Target, phosphocarrier protein NPr from Alphaproteobacteria: MTDTVTRQIEIVNEKGLHARAAAKLVEVVEGFDAQAEVSQDGQTTGADSIMGLLMLAASRGTTIDVRAWGPDAEALADAVSALVADRFGEDM

Starting binder: SLSEEEKKVVIEAIFLMWKVIVKELPKDELKIYKKLIKKNIEQLTSEEGLEIWAKNKNFQKAVKEAKKKYPNFVKEDFIKELNQ

Backbone model:
């Protein structure tokens, strides 16, 4: 069994996946019984790593790939999609 | 694999980047994230973490920029700050 959930998510906030955004993403991920990886431009990091997410350097207008697995994988993927669409809670 | 001296250099760089990250977080949110930050630092300074970051080009570039911003950075001072 290899049931994973995959999302392609466009970064829409002005600052992109900067430090605060990375911290918020990890906080969301830690709330689910699931694991995830985030990838961009051939680089992959665990979604539980603030430094790893920051070092992707994902800027506004780029797409990240999220691959999630575990009991809550769908809910985790939905929550990450919603967080990014909400600009990580930023006005711009 | 990394020599002991190379490991020390990478460890210092990791803590410097954490200084940059912490300084970018709103002060009123640091308490919420402090436990998570400490856990993430412990993961990054494992032997596996050090080897990953020693090769990462984005990390190397970011460290170079961070050294310009914090030229007097001392890892031990940051650890004391984080534990308060």
């Amino acid at each position: 069994m290899t049931d994973t959930v995959t999302r392609q998510i466009e970064i829409v906030n002005e600052k992109g996946l900067h430090a605060r955004a990375a911290a918020k993403l990890v906080e969301v991920v830690e709330g689910f019984d699931a694991q995830a990886e985030v990838s961009q431009d051939g680089q992959t990091t665990g979604a539980d790593s603030i430094m790893g997410l920051l070092m992707l350097a994902a800027s506004r207008g780029t797409t990240i790939d999220v691959r999630a697995w575990g009991p809550d994988a769908e809910a985790l993927a939905d929550a990450v999609s919603a967080l990014v669409a909400d600009r990580f809670g930023e006005d711009m | 694999s990394l020599s002991e001296e190379e490991k020390k250099v990478v460890i210092e760089a990791i803590f410097l980047m954490w200084k940059v990250i912490v300084k970018e977080l709103p002060k009123d949110e640091l308490k919420i994230y402090k436990k998570l930050i400490k856990k993430n630092i412990e993961q990054l300074t494992s032997e596996e973490g050090l080897e990953i970051w020693a090769k990462n080009k984005n990390f190397q570039k970011a460290v170079k920029e961070a050294k310009k911003k914090y030229p007097n950075f001392v890892k031990e001072d940051f650890i004391k700050e984080l534990n308060q």

None of these binders has been made or tested, and every structure and binding effect described here is a computed prediction.

## Step 1: Trp53

The starting binder is our template, meaning the best design so far. What happens when its tryptophan 53 is changed to leucine?

Prediction: The mutation is predicted to be strongly damaging. Trp53, in the binder's third helix, lies against target Met51, Gly52 and Met55, whereas the leucine variant cannot be placed reliably on the target. Leucine is probably too small to cover this patch.

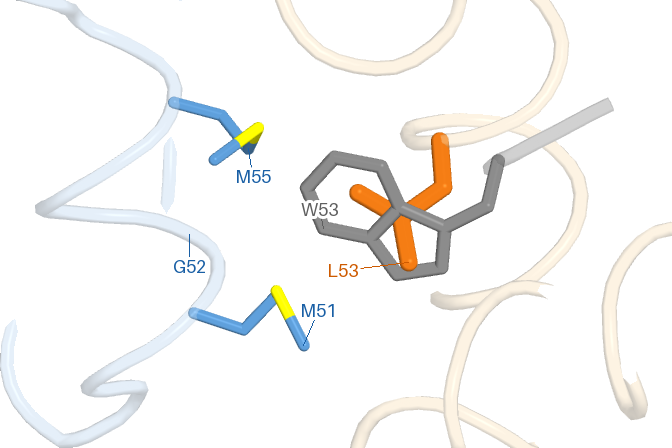
Tryptophan 53 to leucine near target Met51, Gly52 and Met55, with the old side chain gray, the new one orange and target residues blue. Only one of the repeated predictions is pictured each time, with dashes for its possible hydrogen bonds; some don't hold up in repeat predictions, and the text doesn't count them.

## Step 2: Tyr33

What does changing tyrosine 33 to aspartate do in the binder's second helix?

Prediction: Severe damage to binding is expected. Tyr33 rests on Ala23 and Glu27 of a target helix, but aspartate keeps no stable contact. Binder Leu36 and Asn40 also lose contacts, although Leu30 and Asn58 gain some. The ring's packing is probably missed, and Glu27 may repel the new charge.

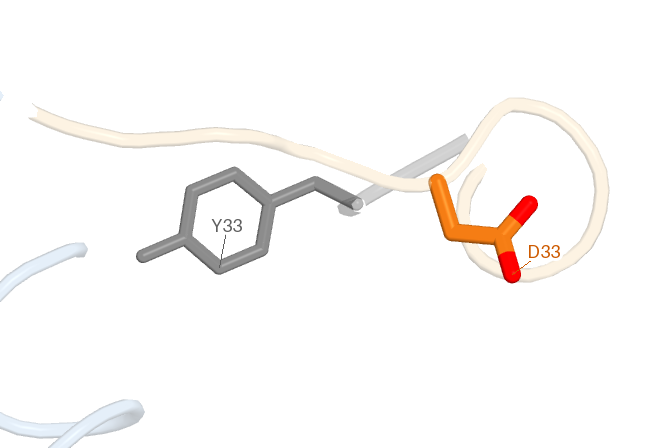
Tyrosine 33 to aspartate, with the old binder overlaid on the new pose and no target residues drawn.

## Step 3: Tyr33

How does tyrosine 33 to lysine fare?

Prediction: This is predicted to be highly damaging. Lysine forms a salt bridge with target Glu27 but gives up the ring's packing on Ala23 and Glu27. Complementary charge apparently cannot replace that broad surface.

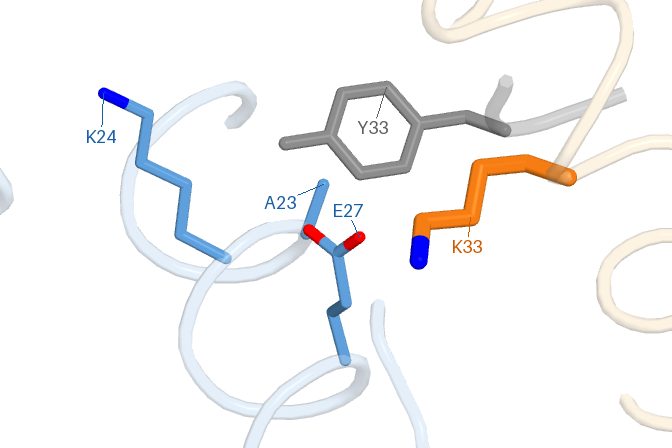
Tyrosine 33 to lysine beside target Ala23, Lys24 and Glu27.

## Step 4: Phe59

What follows from phenylalanine 59 to tyrosine, in the binder's fourth helix?

Prediction: The model finds it damaging. Phe59 touches target Met55, and tyrosine reaches Met51 as well. The added contact does not explain the result, though a polar hydroxyl may be costly among these methionines.

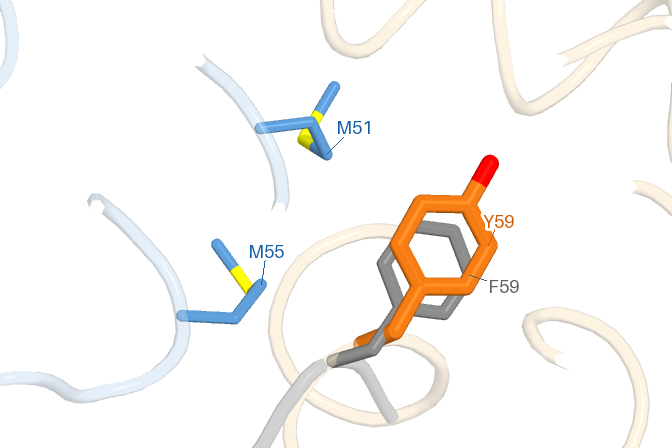
Phenylalanine 59 to tyrosine with target Met51 and Met55.

## Step 5: Ile21

In the binder's first helix, what is the effect of isoleucine 21 to leucine?

Prediction: The swap is predicted to be very damaging. Both side chains meet target Ala19, Met51 and Leu54, so the contacts offer no explanation. Isoleucine branches closer to the backbone, and that shape may fit better.

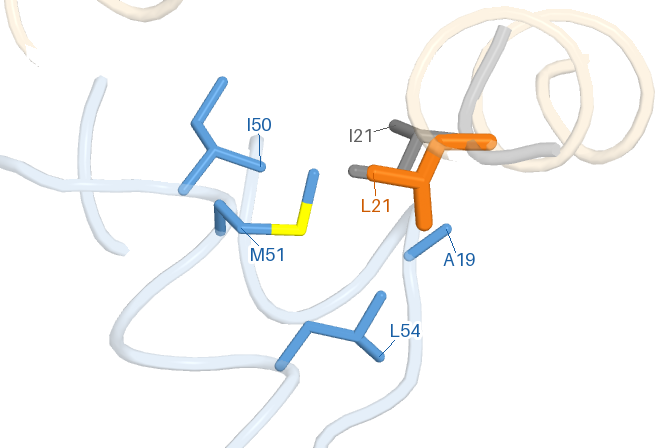
Isoleucine 21 to leucine among target Ala19, Ile50, Met51 and Leu54.

## Step 6: Asn56

What if asparagine 56, in a binder loop, becomes tyrosine?

Prediction: The expected effect is severely damaging. Asn56 only grazes target Gln43, while tyrosine presses against Gln43 and Met55. Elsewhere, binder Tyr33 loses target Glu27, and binder Asn40 trades its hydrogen bonds to the Asp48 and Ile50 backbone for one to Ser49. The bulky ring may shift the whole binder.

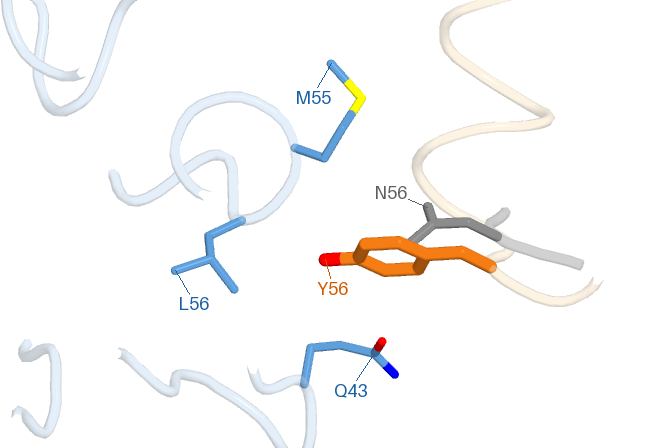
Asparagine 56 to tyrosine near target Gln43, Met55 and Leu56.

## Step 7: Tyr33

What comes of changing tyrosine 33 to glutamine?

Prediction: Glutamine is predicted to be strongly damaging. In place of the tyrosine's packing on target Ala23 and Glu27, there is no dependable binding arrangement. Negative, positive and neutral replacements all fare badly, which suggests that the ring itself matters.

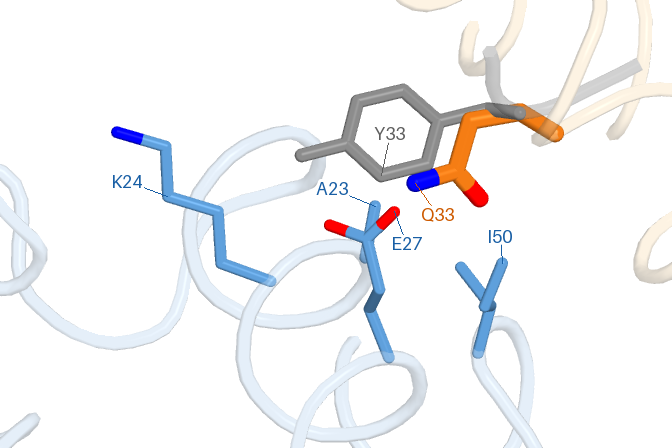
Tyrosine 33 to glutamine with target Ala23, Lys24, Glu27 and Ile50.

## Step 8: Ile21

How does the binder respond to isoleucine 21 to proline?

Prediction: Heavy damage is predicted. Isoleucine sits against target Ala19, Met51 and Leu54, but the proline variant's position is uncertain. Proline cannot reproduce that shape and, lacking a backbone NH, may distort the first helix.

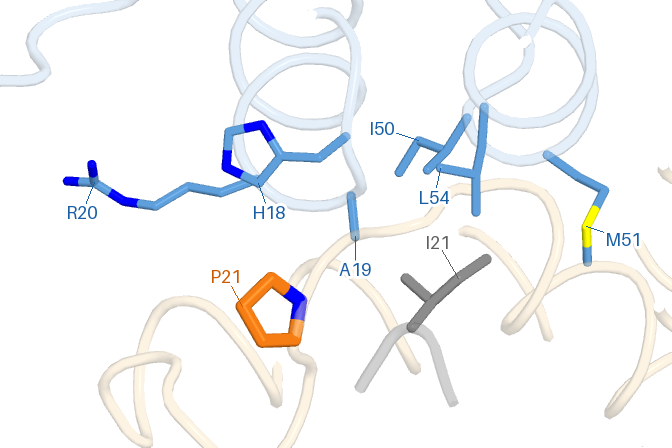
Isoleucine 21 to proline, overlaid on the template's pose, with target His18, Ala19, Arg20, Ile50, Met51 and Leu54.

## Step 9: Glu29

What happens with glutamate 29 to glycine, in the second helix?

Prediction: This mutation is computed to be damaging. Glu29 forms a salt bridge with target Arg20, while glycine makes no lasting contact, and binder Leu36 slips off target Glu30. Both the lost charge pair and glycine's tendency to loosen helices could contribute.

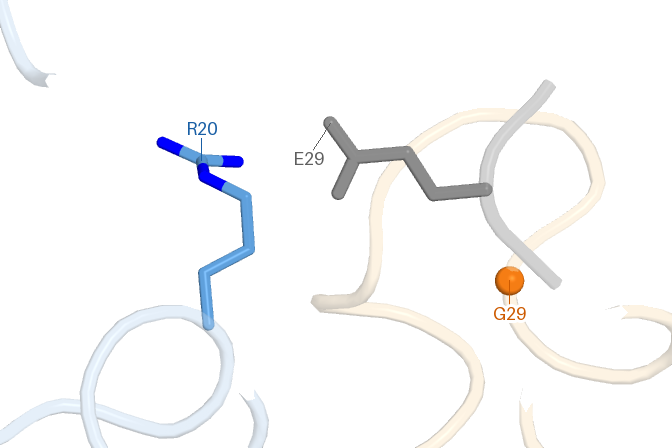
Glutamate 29 to glycine beside target Arg20.

## Step 10: Ile21

What is the result of isoleucine 21 to lysine?

Prediction: It is expected to be highly damaging. The variant finds no convincing placement on the target. Isoleucine's partners, target Ala19, Met51 and Leu54, are all nonpolar and would probably accommodate a charge poorly.

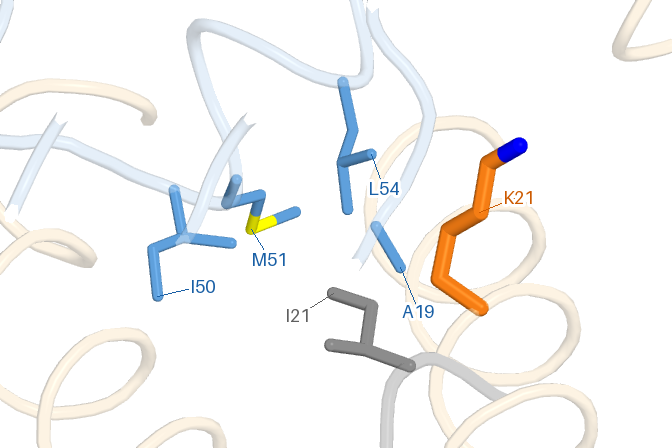
Isoleucine 21 to lysine among target Ala19, Ile50, Met51 and Leu54.

## Step 11: Asn58

In the fourth helix, how does asparagine 58 to tyrosine turn out?

Prediction: The calculation marks it as severely damaging. Asn58 hydrogen-bonds to the backbone of target Met55, and with tyrosine the complex cannot be modelled reliably. A large ring may be unable to fit where the small amide approaches the backbone.

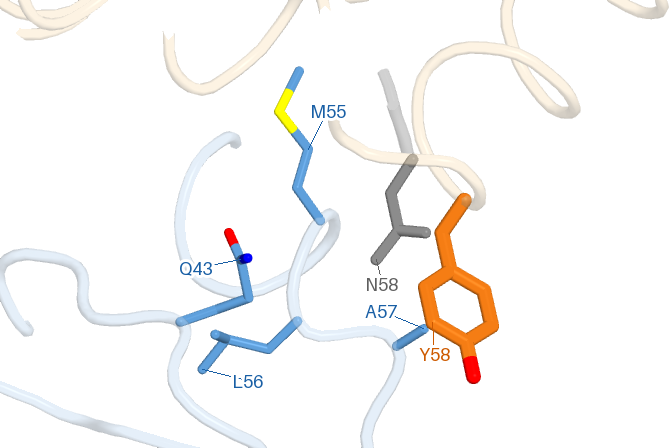
Asparagine 58 to tyrosine near target Gln43, Met55, Leu56 and Ala57.

## Step 12: Glu24

What about glutamate 24 to tyrosine, in the first helix?

Prediction: Tyrosine is predicted to be very damaging here. Glu24 leans on target Ala19, which the ring only brushes. That small change in contact leaves the size of the effect largely unexplained.

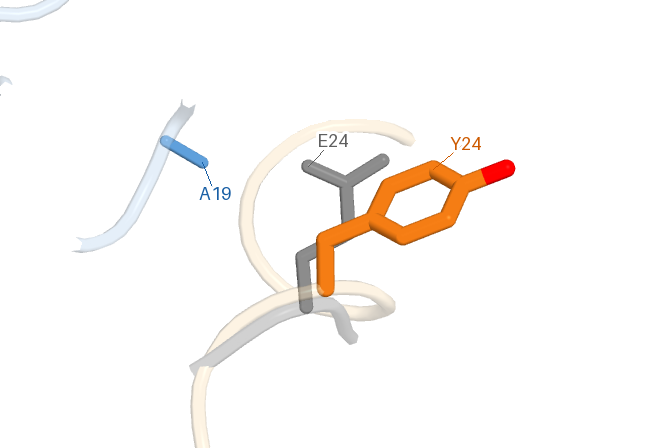
Glutamate 24 to tyrosine beside target Ala19.

## Step 13: Ile14

What does isoleucine 14 to valine do in the same helix?

Prediction: The mutation is predicted to be tolerated, with little change, and the template stays as it is. Either residue just skims target Met51, so the missing carbon probably matters little. Binder Phe59 gains a contact with Met51 without evident benefit.

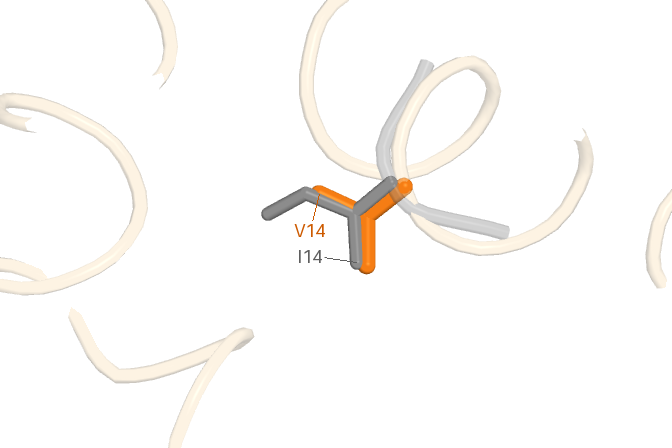
Isoleucine 14 to valine, with no target residues drawn.

## Step 14: Asn40

In the second helix, what follows from asparagine 40 to aspartate?

Prediction: This mutation is predicted to be advantageous, and the variant becomes the template. Asn40 hydrogen-bonds to the backbone of target Asp48 and Ile50. Aspartate instead packs against and hydrogen-bonds to Ser49, and bonds to the backbone of Ile50 and Met51. Binder Leu36 also gains target Glu27. Ile50 and Met51 begin a helix, where exposed NH groups likely suit a negative carboxylate.

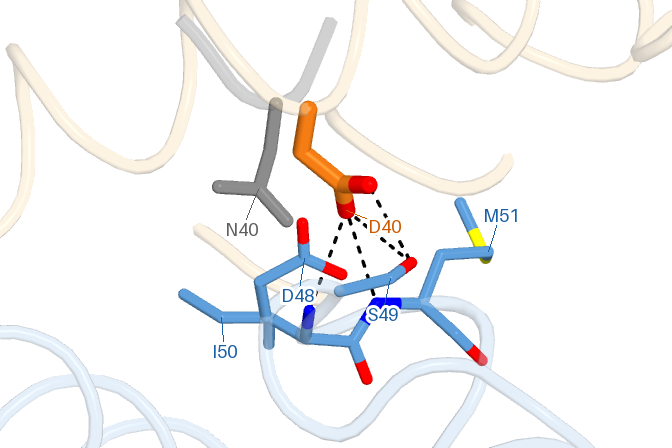
Asparagine 40 to aspartate with target Asp48, Ser49, Ile50 and Met51.

## Step 15: Asp40

On the new template, what happens with aspartate 40 to alanine?

Prediction: The change is expected to be strongly damaging. Alanine loses the hydrogen bonds to target Ser49, Ile50 and Met51, and binder Tyr33 and Leu36 shed contacts too. This suggests that Asp40 holds the second helix in place.

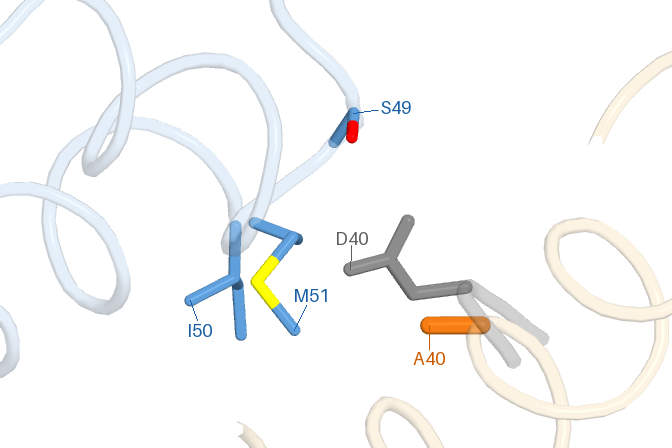
Aspartate 40 to alanine beside target Ser49, Ile50 and Met51.

## Step 16: Ile37

How does isoleucine 37 to glycine affect the design?

Prediction: The modelled effect is severely damaging. Ile37 has only a glancing contact with target Ile50, and glycine has no steady one. Binder Tyr33 loses target Glu27 and meets Ile50 instead. Ile37 may therefore support the second helix and position its neighbours.

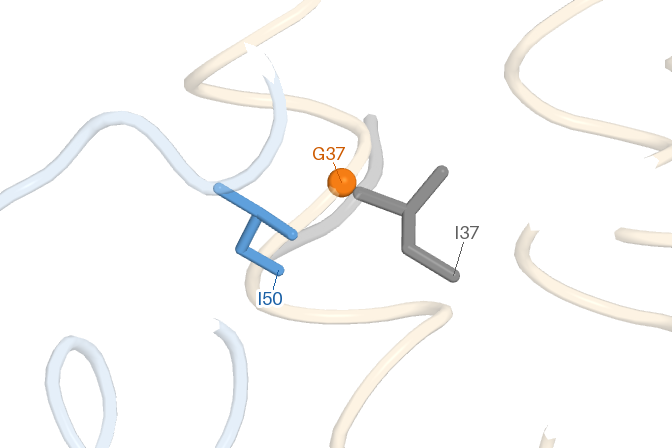
Isoleucine 37 to glycine near target Ile50.

## Step 17: Gln43

What if the binder's glutamine 43 is changed to lysine?

Prediction: Lysine is predicted to be tolerated, making no clear difference, and is not carried forward. Glutamine, in the second helix, hardly reaches target Asp48, whereas lysine forms a salt bridge with it. Competition from water may cancel the benefit.

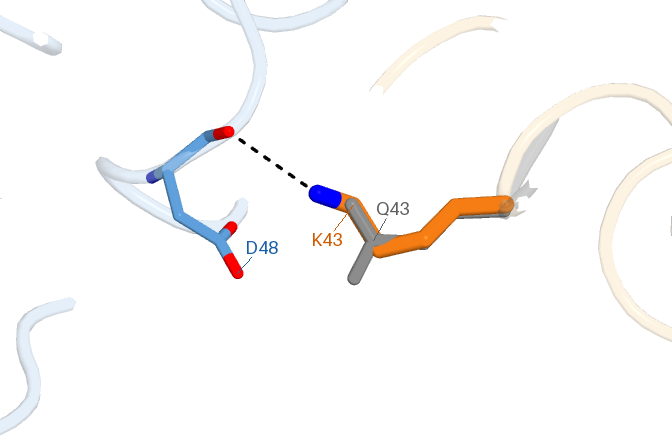
Binder glutamine 43 to lysine beside target Asp48.

## Step 18: Ile21

With Asp40 present, how does isoleucine 21 to leucine fare?

Prediction: It is predicted to be damaging, though less severely than in step 5. The contacts with target Ala19, Met51 and Leu54 persist, and binder Asp40 adds packing on Ile50. Again, side-chain shape may matter in a way the contacts do not reveal.

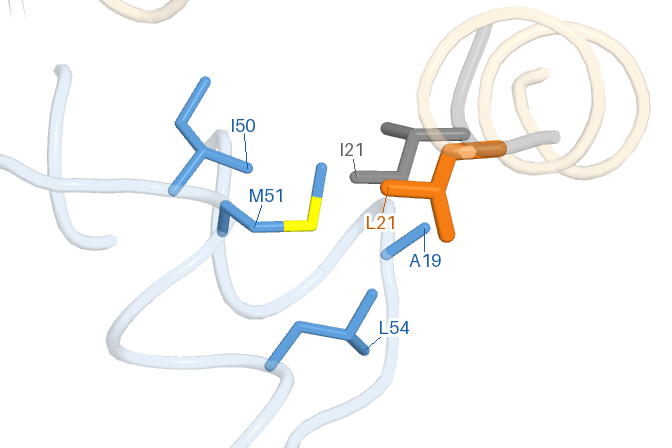
Isoleucine 21 to leucine in the Asp40 template, with target Ala19, Ile50, Met51 and Leu54.

## Step 19: Leu44

What is the effect of leucine 44 to glutamine, in the second helix?

Prediction: An advantageous effect is predicted, and this variant becomes the template. Both residues lie against target Met51, and binder Phe59 now reaches Met51 too. That contact brought no clear gain in step 13, so the cause is uncertain. Glutamine may preserve packing while better suiting the polar surroundings of target Ser49.

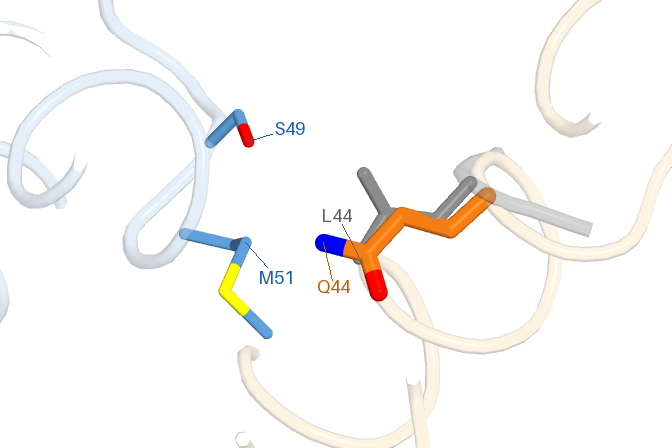
Leucine 44 to glutamine near target Ser49 and Met51.

## What the predictions favor

The best design overall combines asparagine 40 to aspartate with leucine 44 to glutamine. It is predicted to be far better than the starting binder, and its interface is modelled with confidence.

Final binder: SLSEEEKKVVIEAIFLMWKVIVKELPKDELKIYKKLIKKDIEQQTSEEGLEIWAKNKNFQKAVKEAKKKYPNFVKEDFIKELNQ

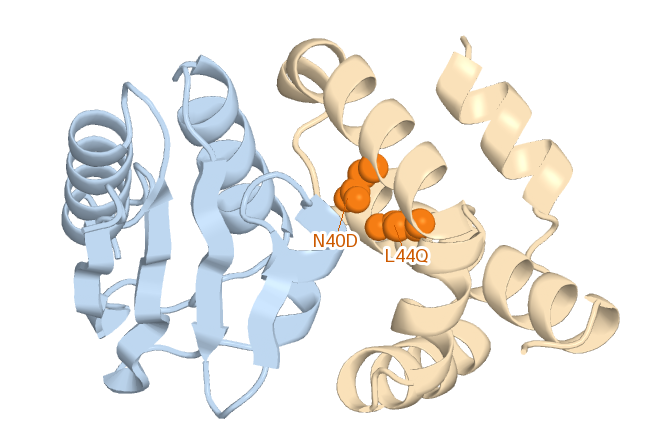
The whole final complex, with the target pale blue, the binder pale orange and the side chains that differ from the start as orange spheres.

The predictions favor a binder that covers the target's nonpolar patch of Ile50, Met51, Leu54 and Met55 with well-fitted side chains. Binder Ile21, Trp53 and Phe59 are each preferred over the replacements tried. Met17, Trp18 and Ala62 also contribute contacts but were not varied. On the neighbouring target helix, the models favor the ring of binder Tyr33 against Ala23 and Glu27, and Glu24 against Ala19.

Among polar contacts, the predictions favor binder Asp40 at the start of the target's Ile50 helix, a small amide such as Asn58 at the Met55 backbone, and an acidic Glu29 opposite Arg20. Binder position 44 does better with glutamine than with leucine, while 14 accepts valine and 43 accepts lysine.

The models argue against proline or charge at binder position 21, glycine at 29 or 37, and tyrosine at 24, 56, 58 or 59. A new salt bridge or extra packing is not enough by itself to improve predicted binding, especially when it displaces contacts that already fit.